# Fitting a Minibinder to a GntR Family Regulator

A tyrosine stood out among the aliphatic, polar and charged side chains of this mostly helical binding site. It belonged to the target, a GntR family transcriptional regulator from Micromonosporaceae, against which variants of a 94-residue minibinder were ranked. Every structure and binding outcome described here was computed, and none was measured.

Target sequence: MHAIETAIESGELKPGDRLPSTAQLSDQYDCSPPTVRQALSRLQERGVLQGHQGRGVYVTEAPK

Starting binder: SPDQRLHAKIKGQIIKGFSALLPIEGEILEAKAKGDDKKLRKLLRKLARKAGKVLKKYIKKIKKSSLSAKNKQDLQVLVIVKAIEFMIFIDTNS

Computed backbone of the complex, before any changes:
Amino acid sequence: MHAIETAIESGELKPGDRLPSTAQLSDQYDCSPPTVRQALSRLQERGVLQGHQGRGVYVTEAPK
Amino acid sequence: SPDQRLHAKIKGQIIKGFSALLPIEGEILEAKAKGDDKKLRKLLRKLARKAGKVLKKYIKKIKKSSLSAKNKQDLQVLVIVKAIEFMIFIDTNS
């Protein structure tokens, strides 16, 4: 939870920003990597996040 | 089934727990509109802390529950999705 609070407070997650890695989220949330990946996939499905080929997951640029 | 009923119960608690934070989002938007930067920063920290507490509470509750592995994973996914949505709101309004 600390890294999410830190990222939130610093304003590091703007459109186009990269989210913490699956491993970082897994450790912070105390959840398995497959569970974290499924959560990220649902957010990508909704257009909130975008995956880049081998580069991580990013906050979507504000599309219409 | 007992597993499905417990799943529905805890799902409702998770949704309610995060929904209880939504009024703070309203306060943030108001402080931002008024240019009250000190209050805005306080409210953003408050929202981050409370969303983190809700996440920790329900991950722990799910893990300790008698739910099936499939339903534990499903609810953990929901908690993570909700927490990230608040993280993005906070980032957008920082």

The binder's third helix supplied most of the starting interface, with support from the second. Each variant was built on and compared with the working design, meaning the best one so far.

## 1. A48P/K63Q/Q73R/D91E

In helix 2, binder Ala48 touched target Ile8 and Lys63 formed a salt bridge with target Asp30. In helix 3, Gln73 hydrogen-bonded to target Gln38, and Asp91 to the target backbone at Leu13 and Lys14.

Together, the substitutions compromised predicted affinity and were dropped. No reliable pose emerged, although a helix-disrupting proline and the removal of a charge pair were both plausible causes.

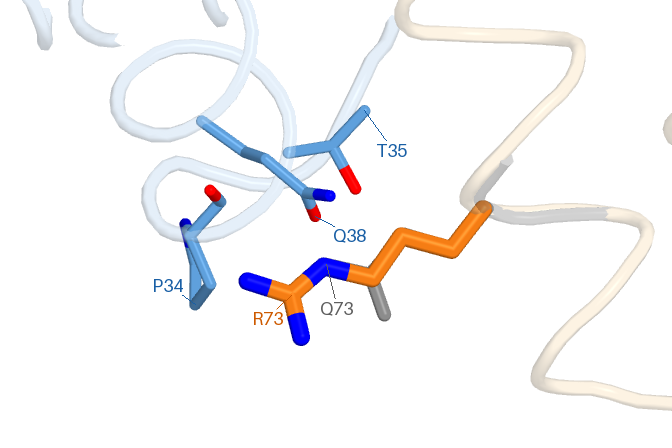
Q73R, overlaid on the earlier pose near target Pro34, Thr35 and Gln38, with the old side chain gray, the new one orange and target residues blue. Dashes in these pictures mark polar contacts in a single prediction; some don't hold up in repeat predictions, and the text doesn't count them.

## 2. V77A

Binder Val77, in helix 3, nestled among target Thr35, Gln38, Ala39 and Arg42.

With alanine there, modelled affinity slipped, so valine stayed. The complex could not be placed with confidence, but the starting interface may have depended on the nonpolar surface that valine buried.

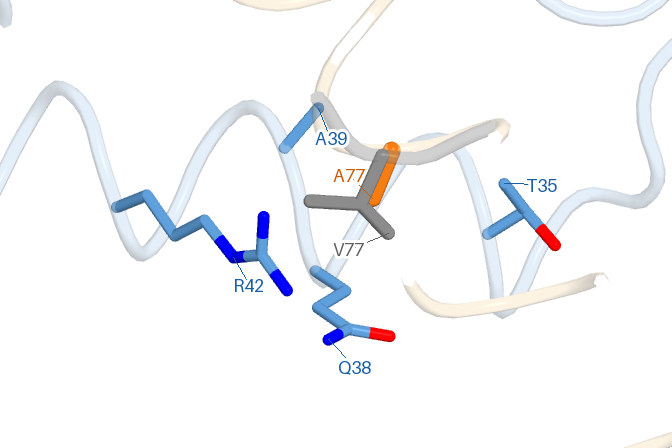
V77A beside target Thr35, Gln38, Ala39 and Arg42.

## 3. V77L/I90R/D91E

The same valine became leucine. Farther along helix 3, the substitutions replaced Ile90, which touched target Ile8, and the backbone-binding Asp91.

Relative to the working design, predicted binding deteriorated, and the variant was set aside. Leucine may have crowded the target helix, but without a dependable pose its effect could not be told from the others.

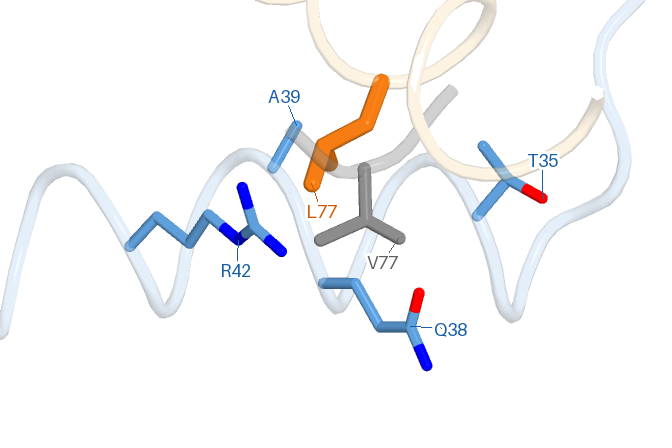
V77L facing target Thr35, Gln38, Ala39 and Arg42.

## 4. A48H/D74W/I80L/M87Y

Binder Ala48 and Met87 both met target Ile8, with Met87 also reaching target Ile4, Leu13 and Leu19. Binder Asp74 paired with target Arg42, while Ile80 lay among target Tyr29, Cys31, Thr35, Val36 and Ala39.

This variant was expected to bind less avidly than the working design and was discarded. Its position remained uncertain. Several new rings may have been more than the surface could accommodate.

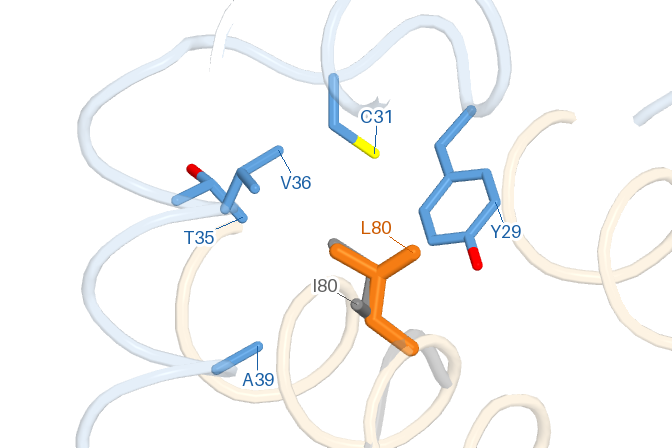
I80L, overlaid on the earlier pose among target Tyr29, Cys31, Thr35, Val36 and Ala39.

## 5. D74W/Q76H/D91Y/S94R

Aromatic residues replaced binder Asp74 and Asp91, the partners of target Arg42 and the target backbone. Binder Gln76 had rested against target Cys31, whereas the terminal Ser94 had no lasting contact.

The working design remained the better predicted binder. Losing the aspartates' polar interactions might have contributed, but no trustworthy pose was available to explain the result.

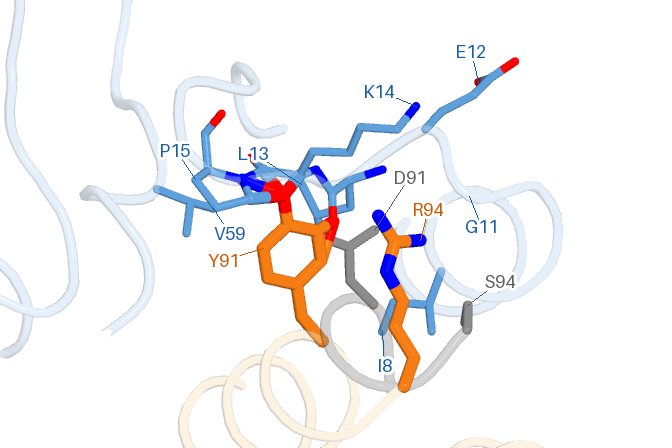
D91Y/S94R with target Ile8, the Gly11 to Pro15 loop and Val59.

## 6. I59W

Binder Ile59, in helix 2, leaned against Cys31 in a target loop.

The computed affinity of the tryptophan variant came out behind, and isoleucine was retained. No clear binding arrangement formed, possibly because the indole ring needed more room than the loop allowed.

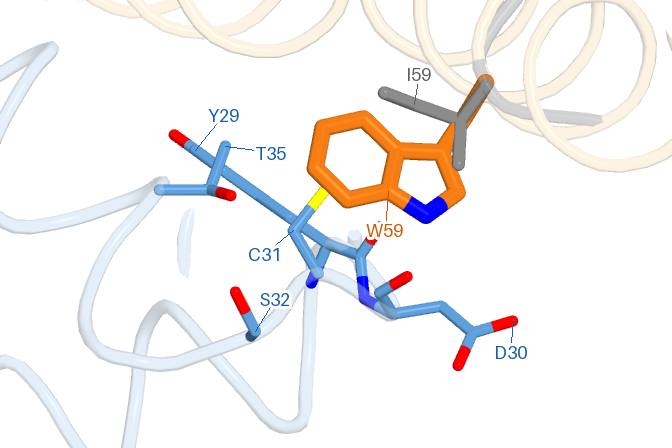
I59W, overlaid on the earlier pose near target Tyr29, Asp30, Cys31, Ser32 and Thr35.

## 7. D74Y/I84K/I90V

Binder Ile84 lay against target Leu19 and Leu43. It was replaced along with binder Asp74 and Ile90, which contacted target Arg42 and Ile8, respectively.

The substitutions weakened predicted affinity and were not kept. The pose was unresolved. Burying a charged lysine between leucines would probably be costly, although that change was not tested alone.

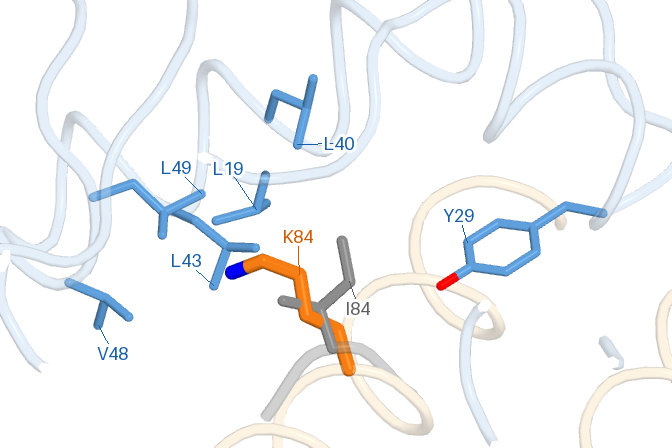
I84K, overlaid on the earlier pose among target Leu19, Tyr29, Leu40, Leu43, Val48 and Leu49.

## 8. A83H

Binder Ala83 sat in helix 3 and made no consistent contact with the target.

With histidine in its place, predicted affinity climbed sharply, and this variant became the working design. His83 packed against target Tyr29 and hydrogen-bonded to it. The imidazole probably suited the tyrosine because it offered both a flat surface and a polar partner across a gap that alanine could not span.

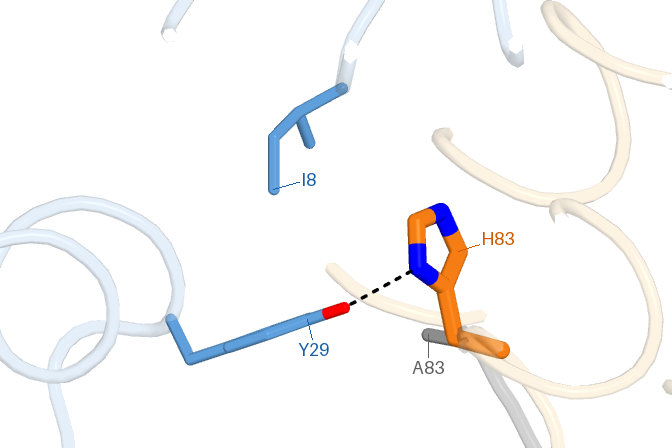
A83H beside target Ile8 and Tyr29.

## 9. D91W

Binder Asp91 hydrogen-bonded to the backbone of target Leu13 and Lys14, but also lay near the like charge of target Asp17.

Modelled binding persisted essentially unchanged, so aspartate stayed. Trp91 contacted target Ile4, Ile8, Leu13, Leu19 and Val59, and binder Met87 picked up target Ile4. Nonpolar burial and relief of repulsion apparently balanced the lost hydrogen bonds.

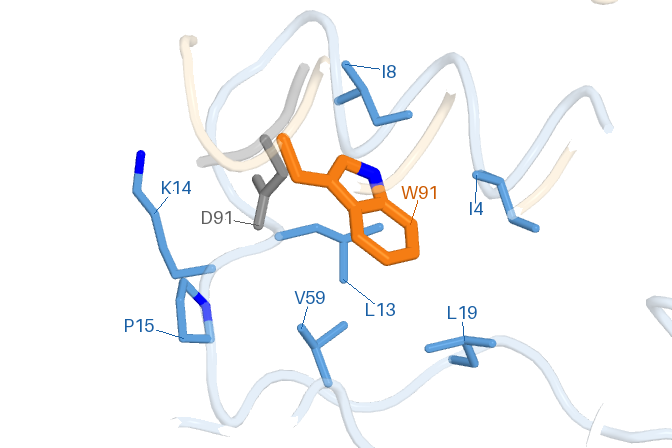
D91W among target Ile4, Ile8, Leu13, Lys14, Pro15, Leu19 and Val59.

## 10. L55V/V77A/M87I/I90M

Binder Leu55, in helix 2, touched target Tyr29, and Val77 still met the target helix around Ala39. Binder Met87 now only grazed target Ile8 and Leu13, and binder Ile90 had no regular partner.

This variant was expected to bind more avidly and became the working design. Val55 met target Met1 and Tyr29, Ala77 fitted against target Gln38 and Ala39, and Ile87 settled onto target Ile8 and Leu13. Binder Met90 stayed unengaged, while Asp74 gained a backbone hydrogen bond with target Arg42.

V77A alone had been unfavorable in the starting design. Here, His83 or the accompanying substitutions may have offset its cost or let the helices sit closer.

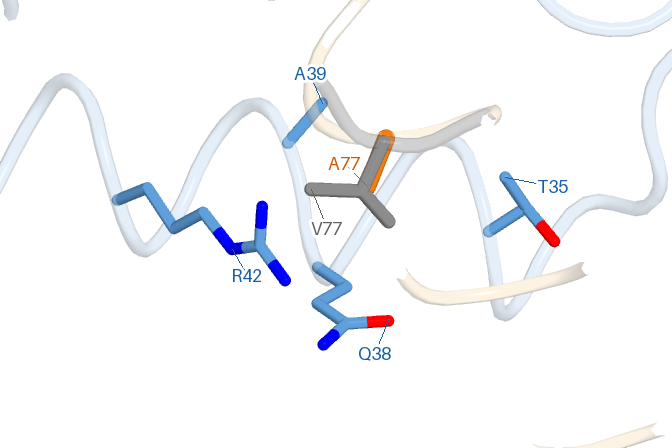
V77A opposite target Thr35, Gln38, Ala39 and Arg42.

## 11. A48D/I88L/D91R

Binder Ala48 brushed target Glu5, Ile88 touched target Val59, and Asp91 held the backbone of target Leu13.

The working design was roughly matched as a predicted binder and was retained. Asp48 found no stable partner, Leu88 contacted target Leu13 and Val59, and Arg91 lay against target Lys14. The new packing may have compensated for the missing hydrogen bond.

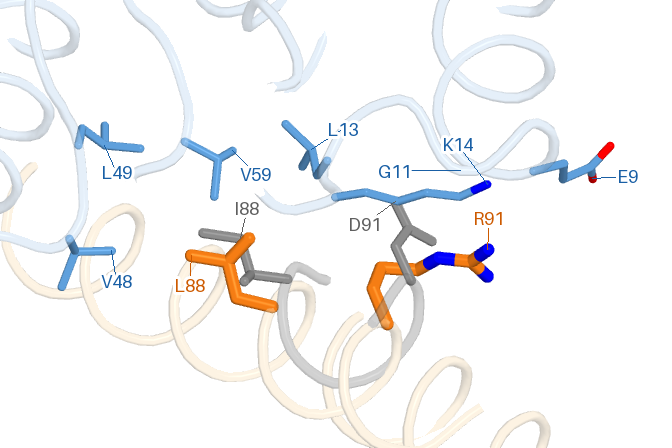
I88L/D91R with target residues including Leu13, Lys14 and Val59.

## 12. A8L/Q76M/D91N

Binder Ala8, in helix 1, had no persistent target contact. Binder Gln76 touched target Cys31, and Asp91 engaged target Leu13.

Computed affinity came out about even, and the substitutions were not adopted. Binder Leu8 remained unengaged, Met76 and Asn91 only skimmed the target, and binder Lys82 approached the like charge of target Arg46. Binder Ile59 and Ile80 also lost contact with target Cys31. These looser contacts did not explain the even result.

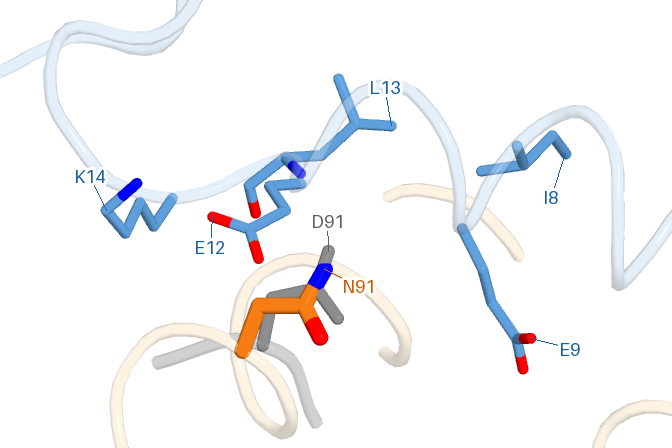
D91N near target Ile8, Glu9, Glu12, Leu13 and Lys14.

## 13. A77L

The methyl group of binder Ala77 rested against target Gln38 and Ala39.

The substitution severely compromised predicted affinity, so alanine stayed. Leu77 kept those neighbors and added target Arg42, but binder Asp74 lost its salt bridge and backbone hydrogen bond to that arginine. Leucine was probably too bulky for the space between the helices, a reading consistent with variant 3.

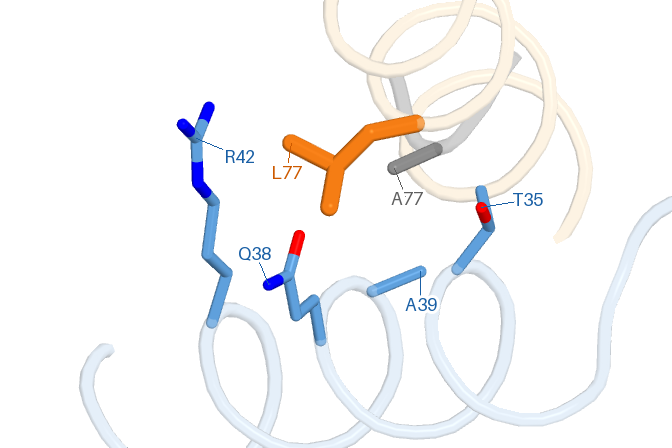
A77L against target Thr35, Gln38, Ala39 and Arg42.

## 14. A48K/V81A/I87R

Binder Ala48 lightly contacted target Glu5. In helix 3, Val81 met target Ala39, Arg42 and Leu43, and Ile87 covered target Ile8 and Leu13.

With these substitutions, modelled affinity climbed, and all three entered the working design. Lys48 formed a salt bridge with target Glu9, and Ala81 retained target Ala39 and Leu43. Arg87 preserved the isoleucine's contacts while hydrogen-bonding to target Gln28 and Tyr29 and to the backbone of target Ile8 and Ser10. Elsewhere on the binder, Asp74 gained a hydrogen bond to target Gln38, His83 reached target Ile8, and Thr92 met target Pro15.

Arginine's nonpolar stem and polar tip plausibly suited a hydrophobic patch rimmed with hydrogen-bond acceptors, although its contribution was not isolated.

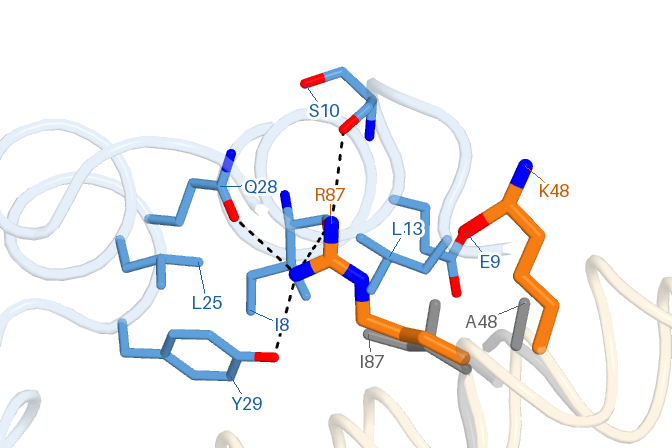
A48K/I87R with target Ile8, Glu9, Ser10, Leu13, Leu25, Gln28 and Tyr29.

## 15. K48A

Binder Lys48, the salt-bridge partner of target Glu9, was returned to alanine.

Predicted binding persisted at about the same level, and the working design kept its lysine. Ala48 merely brushed target Glu5. The salt bridge therefore seemed to add little, which pointed to I87R, V81A or both as the source of the preceding gain.

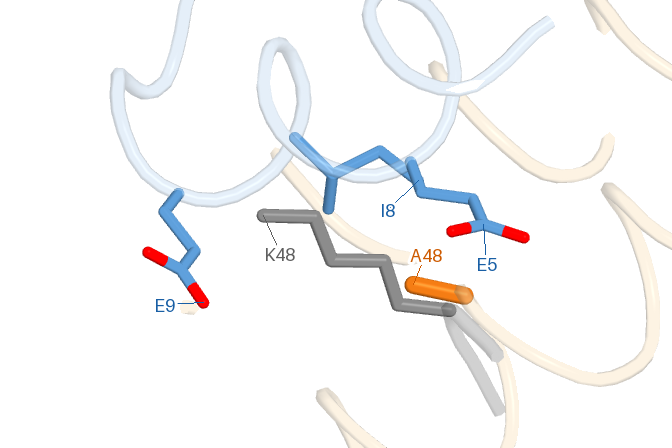
K48A near target Glu5, Ile8 and Glu9.

## 16. K48S/R49K/H83Y

Binder Lys48 paired with target Glu9, and its neighbor Arg49 grazed target Glu5. Binder His83 packed against target Ile8 and Tyr29, hydrogen-bonding to the latter.

This variant was expected to bind far less avidly and was rejected. Ser48 and Lys49 made no sustained contacts, and the binder shifted, placing Tyr83 against target Leu25. Binder Arg87 reached target Arg18 and Pro20, while binder Ile59 and Gln76 left target Cys31. Because Lys48 had appeared dispensable and Arg49 was peripheral, H83Y was the likeliest cause. Its longer ring probably could not reproduce histidine's fit.

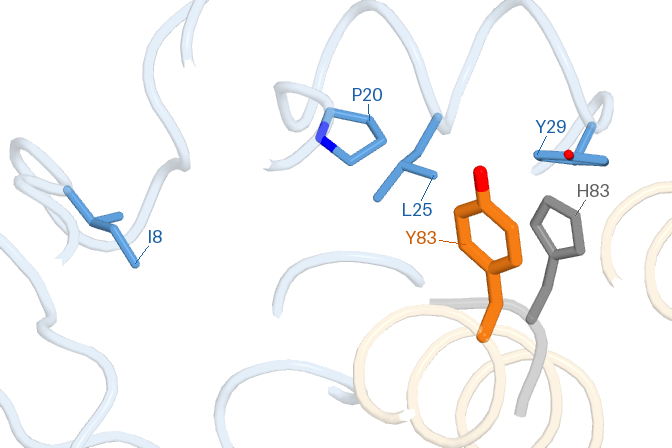
H83Y among target Ile8, Pro20, Leu25 and Tyr29.

## 17. L78P

Binder Leu78, in helix 3, made only glancing contact with target Arg42.

The variant's computed affinity came out about even, and leucine stayed. Pro78 packed against target Arg42, while binder Asp74 lost its salt bridge and backbone hydrogen bond there. Their loss alone was thus unlikely to explain variant 13. Proline usually strains a helix, and the contacts did not show why it was tolerated.

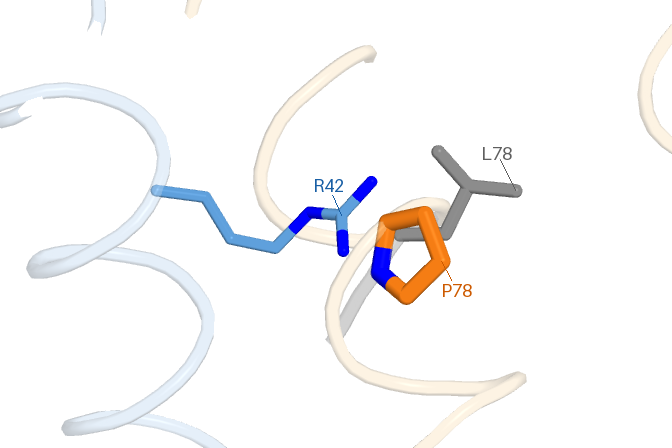
L78P beside target Arg42.

## The resulting design

Variant 14 was the overall best, with predicted binding far better than that of the start. It carried A48K/L55V/V77A/V81A/A83H/M87R/I90M.

Final binder: SPDQRLHAKIKGQIIKGFSALLPIEGEILEAKAKGDDKKLRKLLRKLKRKAGKVVKKYIKKIKKSSLSAKNKQDLQALVIAKHIEFRIFMDTNS

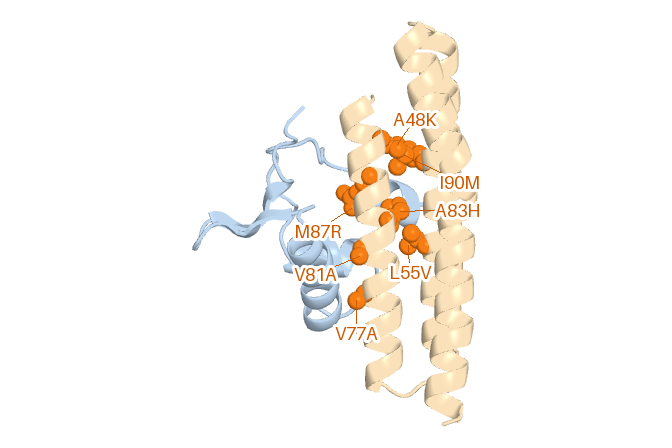
The final complex, with the target pale blue, the binder pale orange and side chains that differ from the start as orange spheres.

## What the target wanted from a binder

The predictions favored a helix that engaged target Tyr29 through both packing and hydrogen bonds. Histidine at binder position 83 had the clearest support, producing a large gain by itself. Arginine at 87 reached the same tyrosine and the nearby target backbone, and was favored together with alanine at 81.

Around that center, the favored design placed aliphatic residues at binder positions 55, 59, 80 and 84 against target Tyr29, Cys31, Ala39 and Leu43. Position 77 called for a small side chain, valine or alanine depending on the surrounding sequence. Binder Lys63, Asp74 and Glu85 complemented target Asp30, Arg42 and Arg46, although the bridge from position 74, like that from 48, could be lost at little predicted cost. Position 91 accepted varied chemistry once His83 was present.

The predictions argued most directly against leucine at 77 and tryptophan at 59. Combined substitutions gave less certain warnings against tyrosine at 83 and a buried charge at 84.